User: I want to learn what makes a nanobody better against TfoX N-terminal domain-containing protein from Rhodobacterales, which may be shown here as a single domain. Here are the two sequences, each numbered sequentially along its chain.
Target: MPHNPDMAKQMRQDLGDLEGLTEQKMFGGLCYLHHGNMIGGVGPKGALYRTGKGALARALTLPGTTQMEMGGRKMGGFARLSNDAFADETTRLALTRMALDFVTTLPPKAPRS
Starting nanobody: QVQLQESGGGLVQPGGSLRLSCAASGFTDDTAITGWFRQAPGKEREFVAASDWLWGTLNYADSVKGRFTISTDNAKNTVYLQMNSLNSGDTAVYYCAAAEVNSVSPDFLKAVDYWGQGTQVTVSS

Backbone model:
């Protein structure tokens, strides 16, 4: 199930002129990376933001956010924003800021090829 | 230390069923089981079934679609592969795989950070 290309375009716009920004397709979604570290992405079930563990509790107070789960296992440091809630610019930009604040502090990561 | 242990392999007749289990330990909240791979003698390891941890979608190799189902038990940190309607082409060692959640690759195999030891599935003729 493919991601929404309009949401991916919007996330790219939200990230602005960020040095070291790259993108990577991953099956049904698109991820944005800063020097190899995932910032977030868009997939079939919504958007994902790597807020880091320190900002996750604050992110989860925003409407339409949930903690990312895989197989029912809650994953640390990631907030998911539903497709419907992605339309809310205030929430979307707040999550973007949290993700950028966290990810830009990380050392560069070697890409997987 | 991340460890994965597969079980449930064995000998089965064509058309039969098996349920594989993958028990995980040493995981952090940055580690997730990605799915199942297999390797037949003389062949390269190939993708079988995975849950895309980023998007939560289930992906199956074309050769197993409709016959295999991946599932999880959160309380036990266990992932299962239900294999139905088995045929001789399914004979292989089956591996459970896991990755750190920041690992991004268009290829499920290249995204794997941790492998189990494998469990043999043999479908007799």
């Amino acid at each position: 199930m493919p991601h929404n290309p309009d949401m991916a375009k919007q996330m790219r716009q939200d990230l602005g002129d960020l040095e070291g920004l790259t993108e990577q397709k991953m099956f049904g979604g698109l991820c944005y990376l800063h020097h190899g570290n995932m910032i977030g992405g868009v997939g079939p079930k919504g958007a994902l933001y790597r807020t880091g563990k320190g900002a996750l509790a604050r992110a989860l107070t925003l409407p339409g956010t949930t903690q990312m789960e895989m197989g029912g296992r809650k994953m640390g440091g990631f907030a998911r924003l539903s497709n419907d809630a992605f339309a809310d610019e205030t929430t979307r930009l707040a999550l973007t800021r949290m993700a950028l604040d966290f990810v830009t502090t990380l050392p560069p990561k070697a890409p997987r090829s | 230390q991340v460890q994965l242990q597969e079980s449930g392999g064995g000998l089965v007749q064509p058309g039969g069923s098996l349920r594989l289990s993958c028990a995980a330990s040493g995981f952090t909240d940055d580690t997730a089981i990605t799915g199942w791979f297999r390797q037949a003698p003389g062949k390269e390891r190939e993708f079988v079934a995975a849950s895309d941890w980023l998007w939560g979608t289930l992906n199956y190799a074309d050769s197993v679609k409709g016959r295999f189902t991946i599932s999880t038990d959160n309380a036990k940190n266990t992932v299962y592969l239900q294999m139905n309607s088995l045929n001789s082409g399914d004979t292989a060692v089956y591996y459970c795989a896991a990755a750190e959640v920041n690992s991004v690759s268009p290829d499920f195999l290249k995204a794997v950070d941790y492998w189990g030891q494998g469990t043999q599935v043999t479908v007799s003729s």
Where does the starting nanobody sit?

Reply: Its three CDR loops cover a strand-rich face of the target. In CDR2, Trp55 packs among target Gly29, Leu30, Cys31, Val42 and Pro44, while Trp53 and Leu54 meet target methionines. In CDR1, Asp29 forms a salt bridge with target Lys53. In CDR3, Val104 packs on target Gln24, Met26 and Cys31, Asn102 hydrogen-bonds to target Arg50, and Asp113 pairs with target Arg112. These binding calls come from predicted structures; nobody has measured them. The starting design is the first reference, and any variant predicted to be better replaces it.

User: Start with CDR3. Would the V104P, S105D variant bind the target less well than the reference?

Reply: No, it is predicted to bind about as well, so the reference stays. Pro104 keeps the packing on target Met26 and Cys31, trading Gln24 for Leu33. Residue 105 makes only marginal contact as Ser or Asp. Proline is still nonpolar, which probably suits this greasy patch.

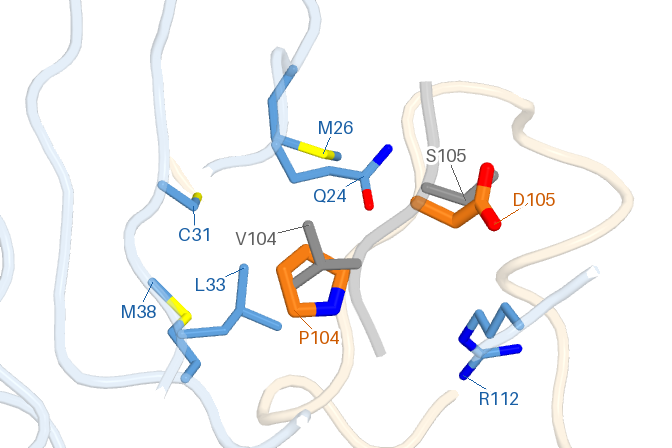
Close-up of V104P and S105D near target Gln24, Met26, Cys31, Leu33, Met38 and Arg112, with the old side chains gray, the new ones orange and the target's residues blue. Dashes in these pictures mark polar contacts in a single prediction; some don't hold up in repeat predictions, and the text doesn't count them.

User: If D30E in CDR1 and W55Y in CDR2 went into the binder, would the complex be more or less stable?

Reply: About equally stable, by prediction, and the reference is unchanged. Glu30 gains a salt bridge with target Arg50, where Asp30 had only slight contact. Tyr55 stays aromatic but packs on fewer target residues than Trp55, keeping Gly29, Gly43 and Pro44 and adding Gly28. The new charge pair may offset the reduced packing.

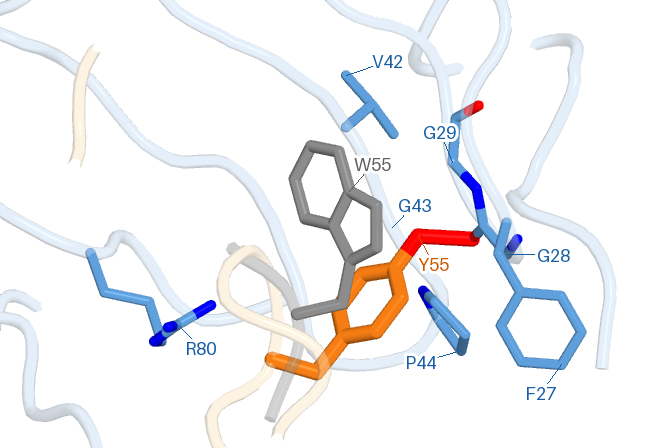
Close-up of W55Y near target Phe27, Gly28, Gly29, Val42, Gly43, Pro44 and Arg80.

User: Would a variant with D30L in CDR1, G56D in CDR2 and N102D in CDR3 be preferred over the reference?

Reply: Yes, it is predicted to bind better, and it becomes the new reference. Leu30 now packs on target Phe78. Asp56 keeps Gly56's backbone hydrogen bond to target Lys45 and adds a salt bridge to it. Asp102 forms salt bridges with target Arg50 and Lys109, where Asn102 had only hydrogen bonds. Negative charges beside basic residues plausibly help, but the three mutations came together, so their shares are unknown.

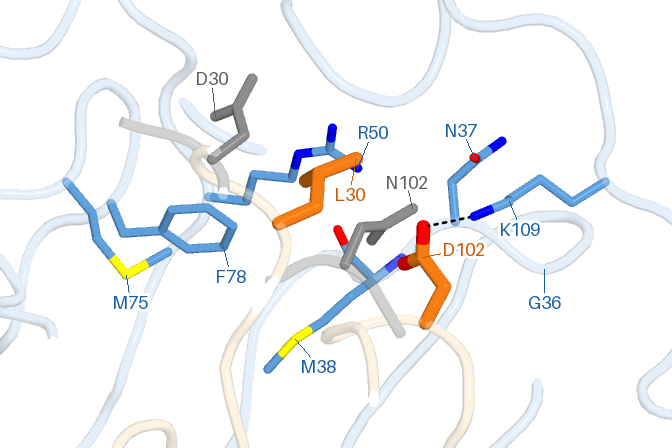
Close-up of D30L and N102D near target Gly36, Asn37, Met38, Arg50, Met75, Phe78 and Lys109.

User: Would the variant with D52L and D56Q in CDR2 and K110A in CDR3 bind less well than this new reference?

Reply: No, it is expected to bind about as well, so the reference stands. Leu52 packs on target Phe27 as Asp52 did. Gln56 loses the salt bridge with target Lys45 but keeps the backbone hydrogen bond and packs on target Arg80. Ala110 keeps its backbone bond to target Arg112, a contact that doesn't depend on the lysine side chain.

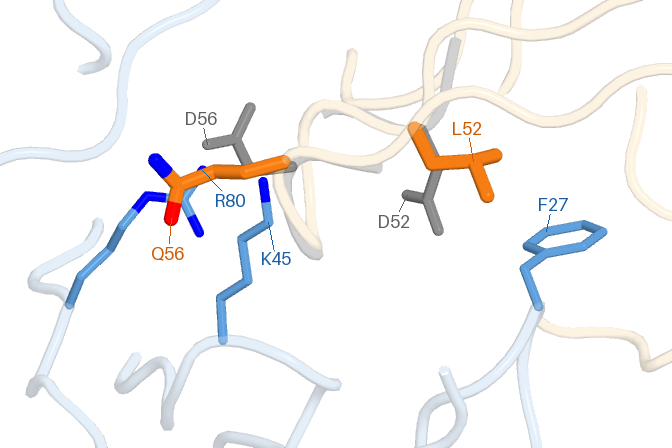
Close-up of D52L and D56Q near target Phe27, Lys45 and Arg80.

User: If W53F and W55F both went into CDR2, would the complex be more or less stable?

Reply: Less stable, according to the prediction, so both tryptophans stay. Phe53 packs on target Met68, Glu69, Met70 and Met75 but loses Trp53's backbone hydrogen bond to target Arg80. Phe55 still packs on the glycine-rich patch but loses the side-chain hydrogen bond to the backbone of target Met26. Phenylalanine has no polar group to replace that bond, which may contribute; the pair doesn't show which mutation matters more.

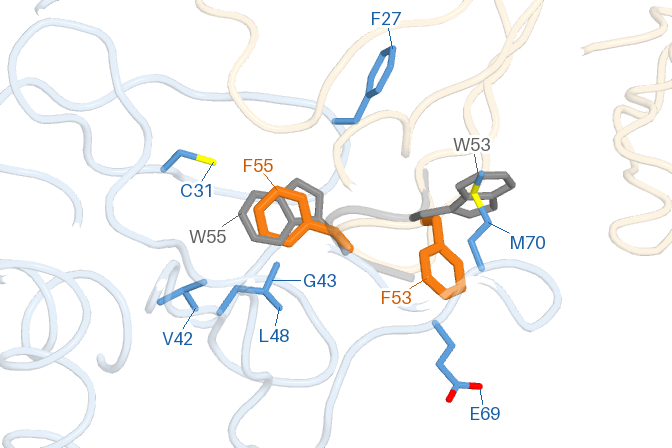
Close-up of W53F and W55F near target Phe27, Cys31, Val42, Gly43, Leu48, Glu69 and Met70.

User: Would the variant with W55F in CDR2 and V101F in CDR3 be preferred over the reference?

Reply: No, the reference is predicted to bind better. Phe55 again packs well but lacks the bond to Met26's backbone. Phe101 packs on target Met38 and Phe78, just as Val101 did, so its extra bulk brings no new partner. Nearby, Asp102 loses its salt bridge with target Arg50. That lost charge pair may matter, though either mutation could be behind it.

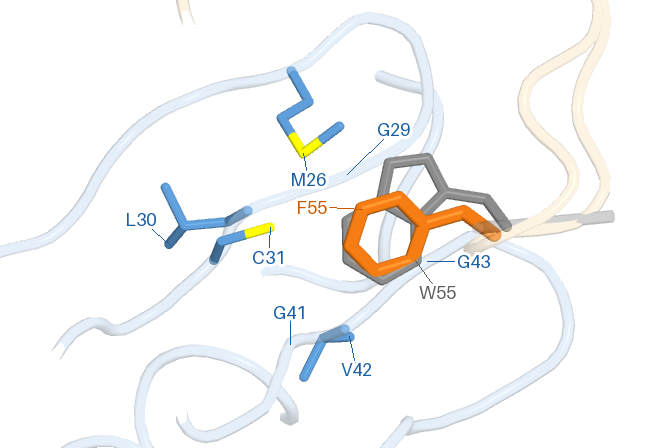
Close-up of W55F near target Met26, Gly29, Leu30, Cys31, Gly41, Val42 and Gly43.

User: Would the variant with F27Y in CDR1 and D56S in CDR2 bind less well than the reference?

Reply: No, about as well, by prediction, and nothing is carried forward. Tyr27 packs on target Met70 as Phe27 did. Ser56 gives up the salt bridge with target Lys45 but keeps the backbone hydrogen bond and some packing there. Like Gln56 earlier, it suggests that Asp56's charge is helpful at most, not essential.

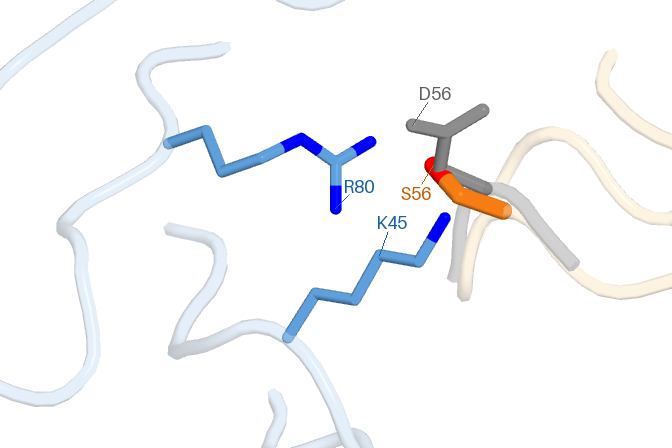
Close-up of D56S near target Lys45 and Arg80.

User: If A50L in CDR2 and S105L in CDR3 went in, would the complex be more or less stable?

Reply: Less stable, the model predicts, so the reference remains. Leu50 packs on target Phe27, as Ala50 did. Leu105 gains packing on target Gln24 and Met26, but neighboring Val104 loses its contacts with Gln24 and Leu33. The bulkier leucine may be competing for space that Val104 was using, though the pair leaves the cause open.

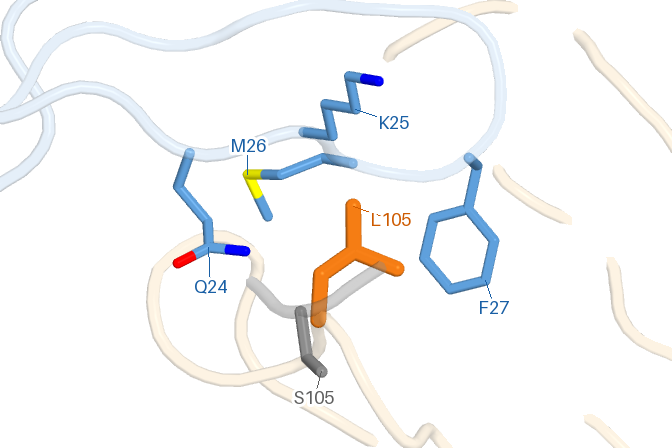
Close-up of S105L near target Gln24, Lys25, Met26 and Phe27.

User: Would the variant with L54F in CDR2 and V101D in CDR3 be preferred over the reference?

Reply: No, the reference is predicted to bind better. Phe54 still packs on target Met38 and Leu48, adding Met26 and Phe78 but losing Met68. Asp101 keeps target Phe78 but loses Met38, and Leu30 no longer packs on Phe78. A charged side chain is a poor match for this nonpolar spot, a likely but unisolated reason.

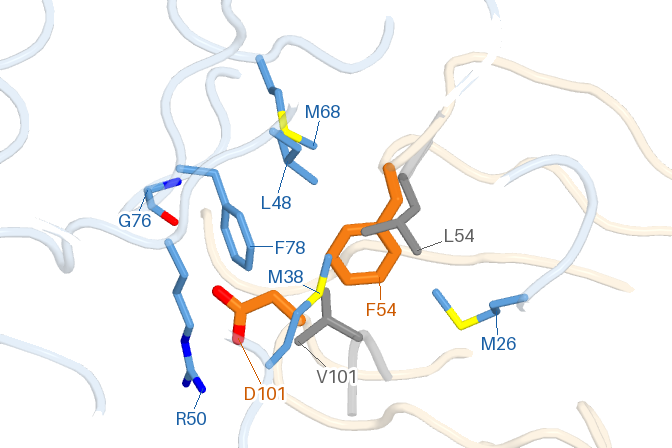
Close-up of L54F and V101D near target Met26, Met38, Leu48, Arg50, Met68, Gly76 and Phe78.

User: Would the variant with F27S in CDR1, L54M in CDR2 and V101Y in CDR3 bind less well than the reference?

Reply: Yes, less well, by prediction. Ser27 loses Phe27's packing on target Met70. Met54 keeps target Met38 but drops Leu48 and Met68. Tyr101 gains a hydrogen bond to target Arg50, yet Asp29's salt bridge with target Lys53 disappears. Small, polar serine can't replace phenylalanine's greasy contact, which may be part of the loss.

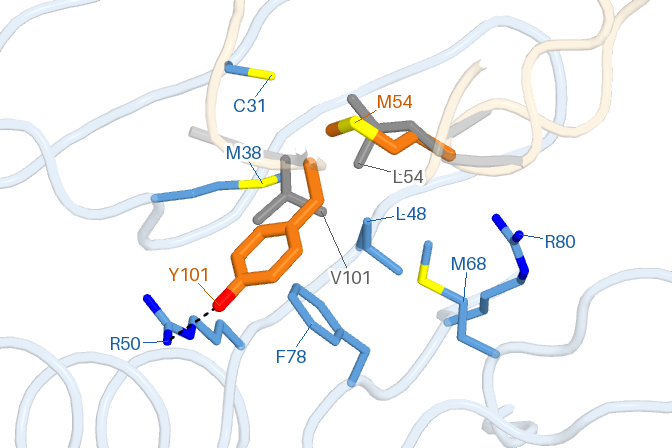
Close-up of L54M and V101Y near target Cys31, Met38, Leu48, Arg50, Met68, Phe78 and Arg80.

User: If T28I in CDR1 and N59L in CDR2 went into the binder, would the complex be more or less stable?

Reply: Less stable, as modelled, so neither is kept. The direct contacts look harmless: Ile28 keeps its backbone hydrogen bond to target Arg73 and packs on it, and Leu59 still packs on target Phe27. The losses are elsewhere, including Leu30's packing on target Phe78 and Trp55's bond to Met26's backbone. The contacts don't show why these mutations would cause them.

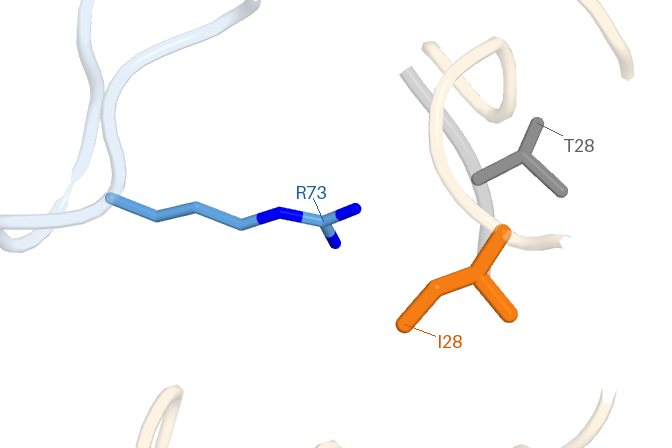
Close-up of T28I near target Arg73.

User: Would the variant with W55F in CDR2 and S105H in CDR3 be preferred over the reference?

Reply: Yes, it is predicted to bind better, and it becomes the reference. Phe55 packs on target Gly29, Cys31, Val42 and Gly43, again without Trp55's bond to Met26's backbone. His105 packs on target Arg112, where Ser105 had only marginal contacts nearby. W55F was in two weaker pairs, so its partner seems to matter; the larger histidine may compensate, but neither mutation was tested alone.

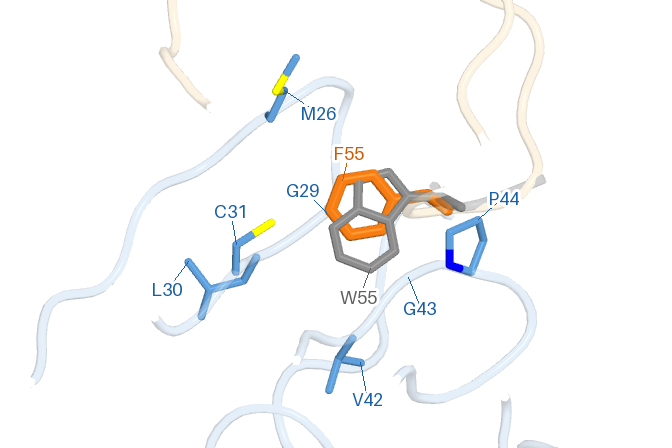
Close-up of W55F near target Met26, Gly29, Leu30, Cys31, Val42, Gly43 and Pro44.

User: Would P106S, alone in CDR3, bind less well than this reference?

Reply: No, it is predicted to bind better, and Ser106 is carried forward. Pro106 packed on target Gln24; Ser106 instead forms a backbone-to-backbone hydrogen bond with target Lys25. Proline has no backbone N-H to donate, so removing it plausibly frees the loop to pair with the target's strand. As the only mutation, it earns the credit.

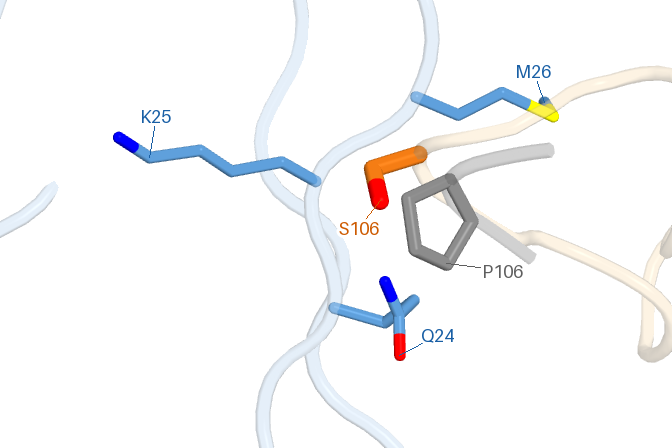
Close-up of P106S near target Gln24, Lys25 and Met26.

User: If D52E in CDR2 and K110R in CDR3 went in, would the complex be more or less stable?

Reply: Far less stable, by prediction, so the reference holds. Glu52 actually gains hydrogen bonds to the backbone of target Phe27 and Gly28. Arg110, however, loses the backbone bond to target Arg112, and Phe27, Asp29 and Trp53 of the binder each lose a packing contact. The longer Glu52 may disturb the fit, but the contacts don't fully explain so large a drop.

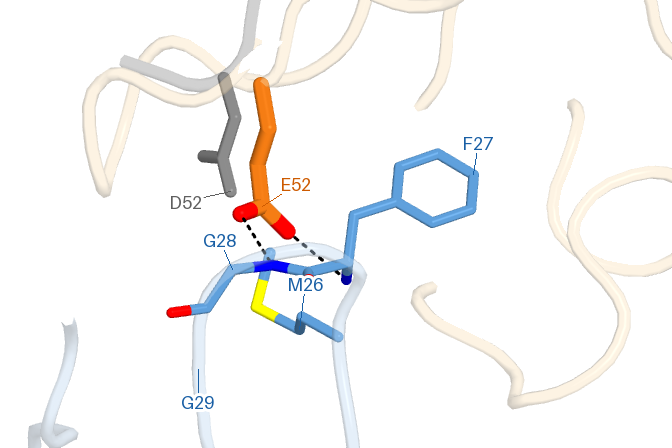
Close-up of D52E near target Met26, Phe27, Gly28 and Gly29.

User: Would the variant with L54Y and F55Y in CDR2 and H105L in CDR3 be preferred over the reference?

Reply: No, the reference is predicted to bind far better. Tyr54 loses target Met38 and the backbone bond to target Arg80. Tyr55 packs only on target Pro44, leaving the glycine-rich patch that Phe55 filled. Leu105 packs on target Arg112. Tyrosine's polar hydroxyl may suit the nonpolar patch poorly here, although Tyr55 was tolerated in the earlier pair with Glu30.

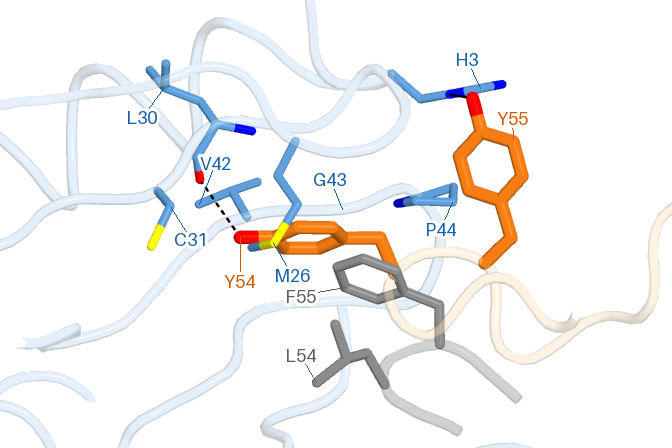
Close-up of L54Y and F55Y near target His3, Met26, Leu30, Cys31, Val42, Gly43 and Pro44, with the old binder laid onto the new pose.

User: Would the variant with W53Y in CDR2 and H105S and S106P in CDR3 bind less well than the reference?

Reply: Yes, far less well, by prediction. Tyr53 keeps target Met70 and the backbone bond to target Arg80 but loses Gly71. Ser105 and Pro106 make only glancing contacts, and the backbone pairing with target Lys25 is gone. Restoring proline probably hurts, in line with the single P106S result, but the three mutations share the outcome.

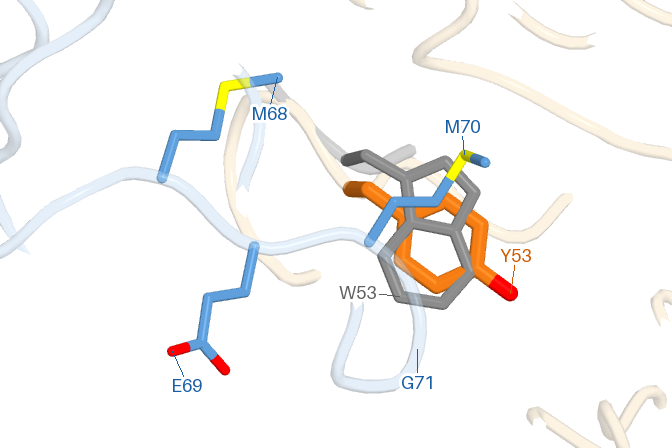
Close-up of W53Y near target Met68, Glu69, Met70 and Gly71.

User: If L54Q alone went into CDR2, would the complex be more or less stable?

Reply: About equally stable, by prediction, so Leu54 stays. Gln54 still packs on target Met38 and Leu48 but loses the backbone bond to target Arg80. Elsewhere, Phe27 gains a backbone hydrogen bond to target Arg73. Glutamine is similar in length to leucine, which may be why the packing survives.

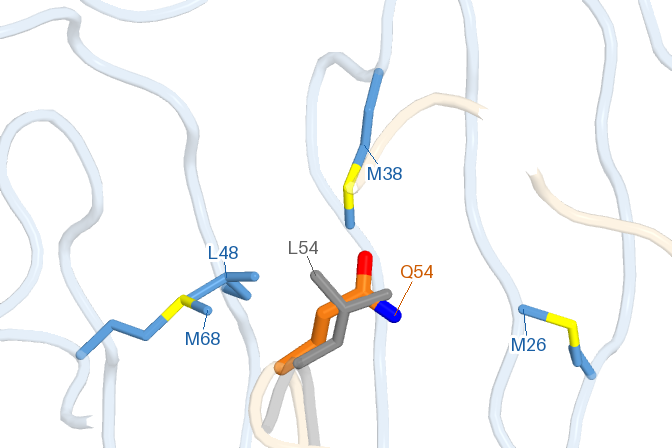
Close-up of L54Q near target Met26, Met38, Leu48 and Met68.

User: Which design comes out best overall?

Reply: The reference carrying D30L, W55F, G56D, N102D, S105H and P106S, which is predicted to bind far better than the starting design.
Best design: QVQLQESGGGLVQPGGSLRLSCAASGFTDLTAITGWFRQAPGKEREFVAASDWLFDTLNYADSVKGRFTISTDNAKNTVYLQMNSLNSGDTAVYYCAAAEVDSVHSDFLKAVDYWGQGTQVTVSS

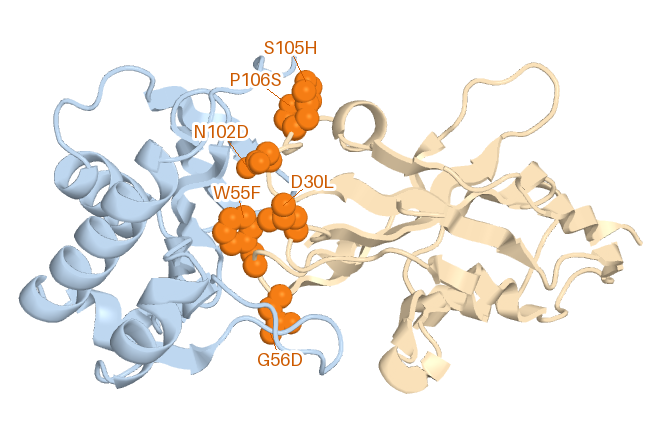
The whole final complex, with the target pale blue, the binder pale orange and the side chains that differ from the start as orange spheres.

User: So what does this target want from a binder?

Reply: The predictions favor a greasy center with acidic residues around it. In CDR2, position 55 needs a large aromatic to cover the patch around target Gly29, Cys31 and Val42; Phe, Trp and Tyr can all serve, depending on their partners. Trp is the safest choice at 53, since Phe and Tyr appeared only in weaker combinations. Position 54 accepts Leu or Gln, while Phe, Met and Tyr came only with losses.

In CDR3, a small nonpolar Val suits 101; Phe, Tyr and Asp all sat in weaker variants. Position 104 wants a nonpolar residue, Val or Pro. Asp102 faces target Arg50 and Lys109, and Asp29 and Asp113 also pair with basic residues, though those two were never varied. Asp56 fits beside target Lys45 but seems replaceable. Ser106 is the clearest lesson: avoid proline there, so the backbone can pair with target Lys25. His105 looks useful but was never isolated, and Leu there came only with losses.

Be wary, too, of Ser at 27, Glu at 52 and Arg at 110, all seen only in weaker combinations whose causes remain unseparated.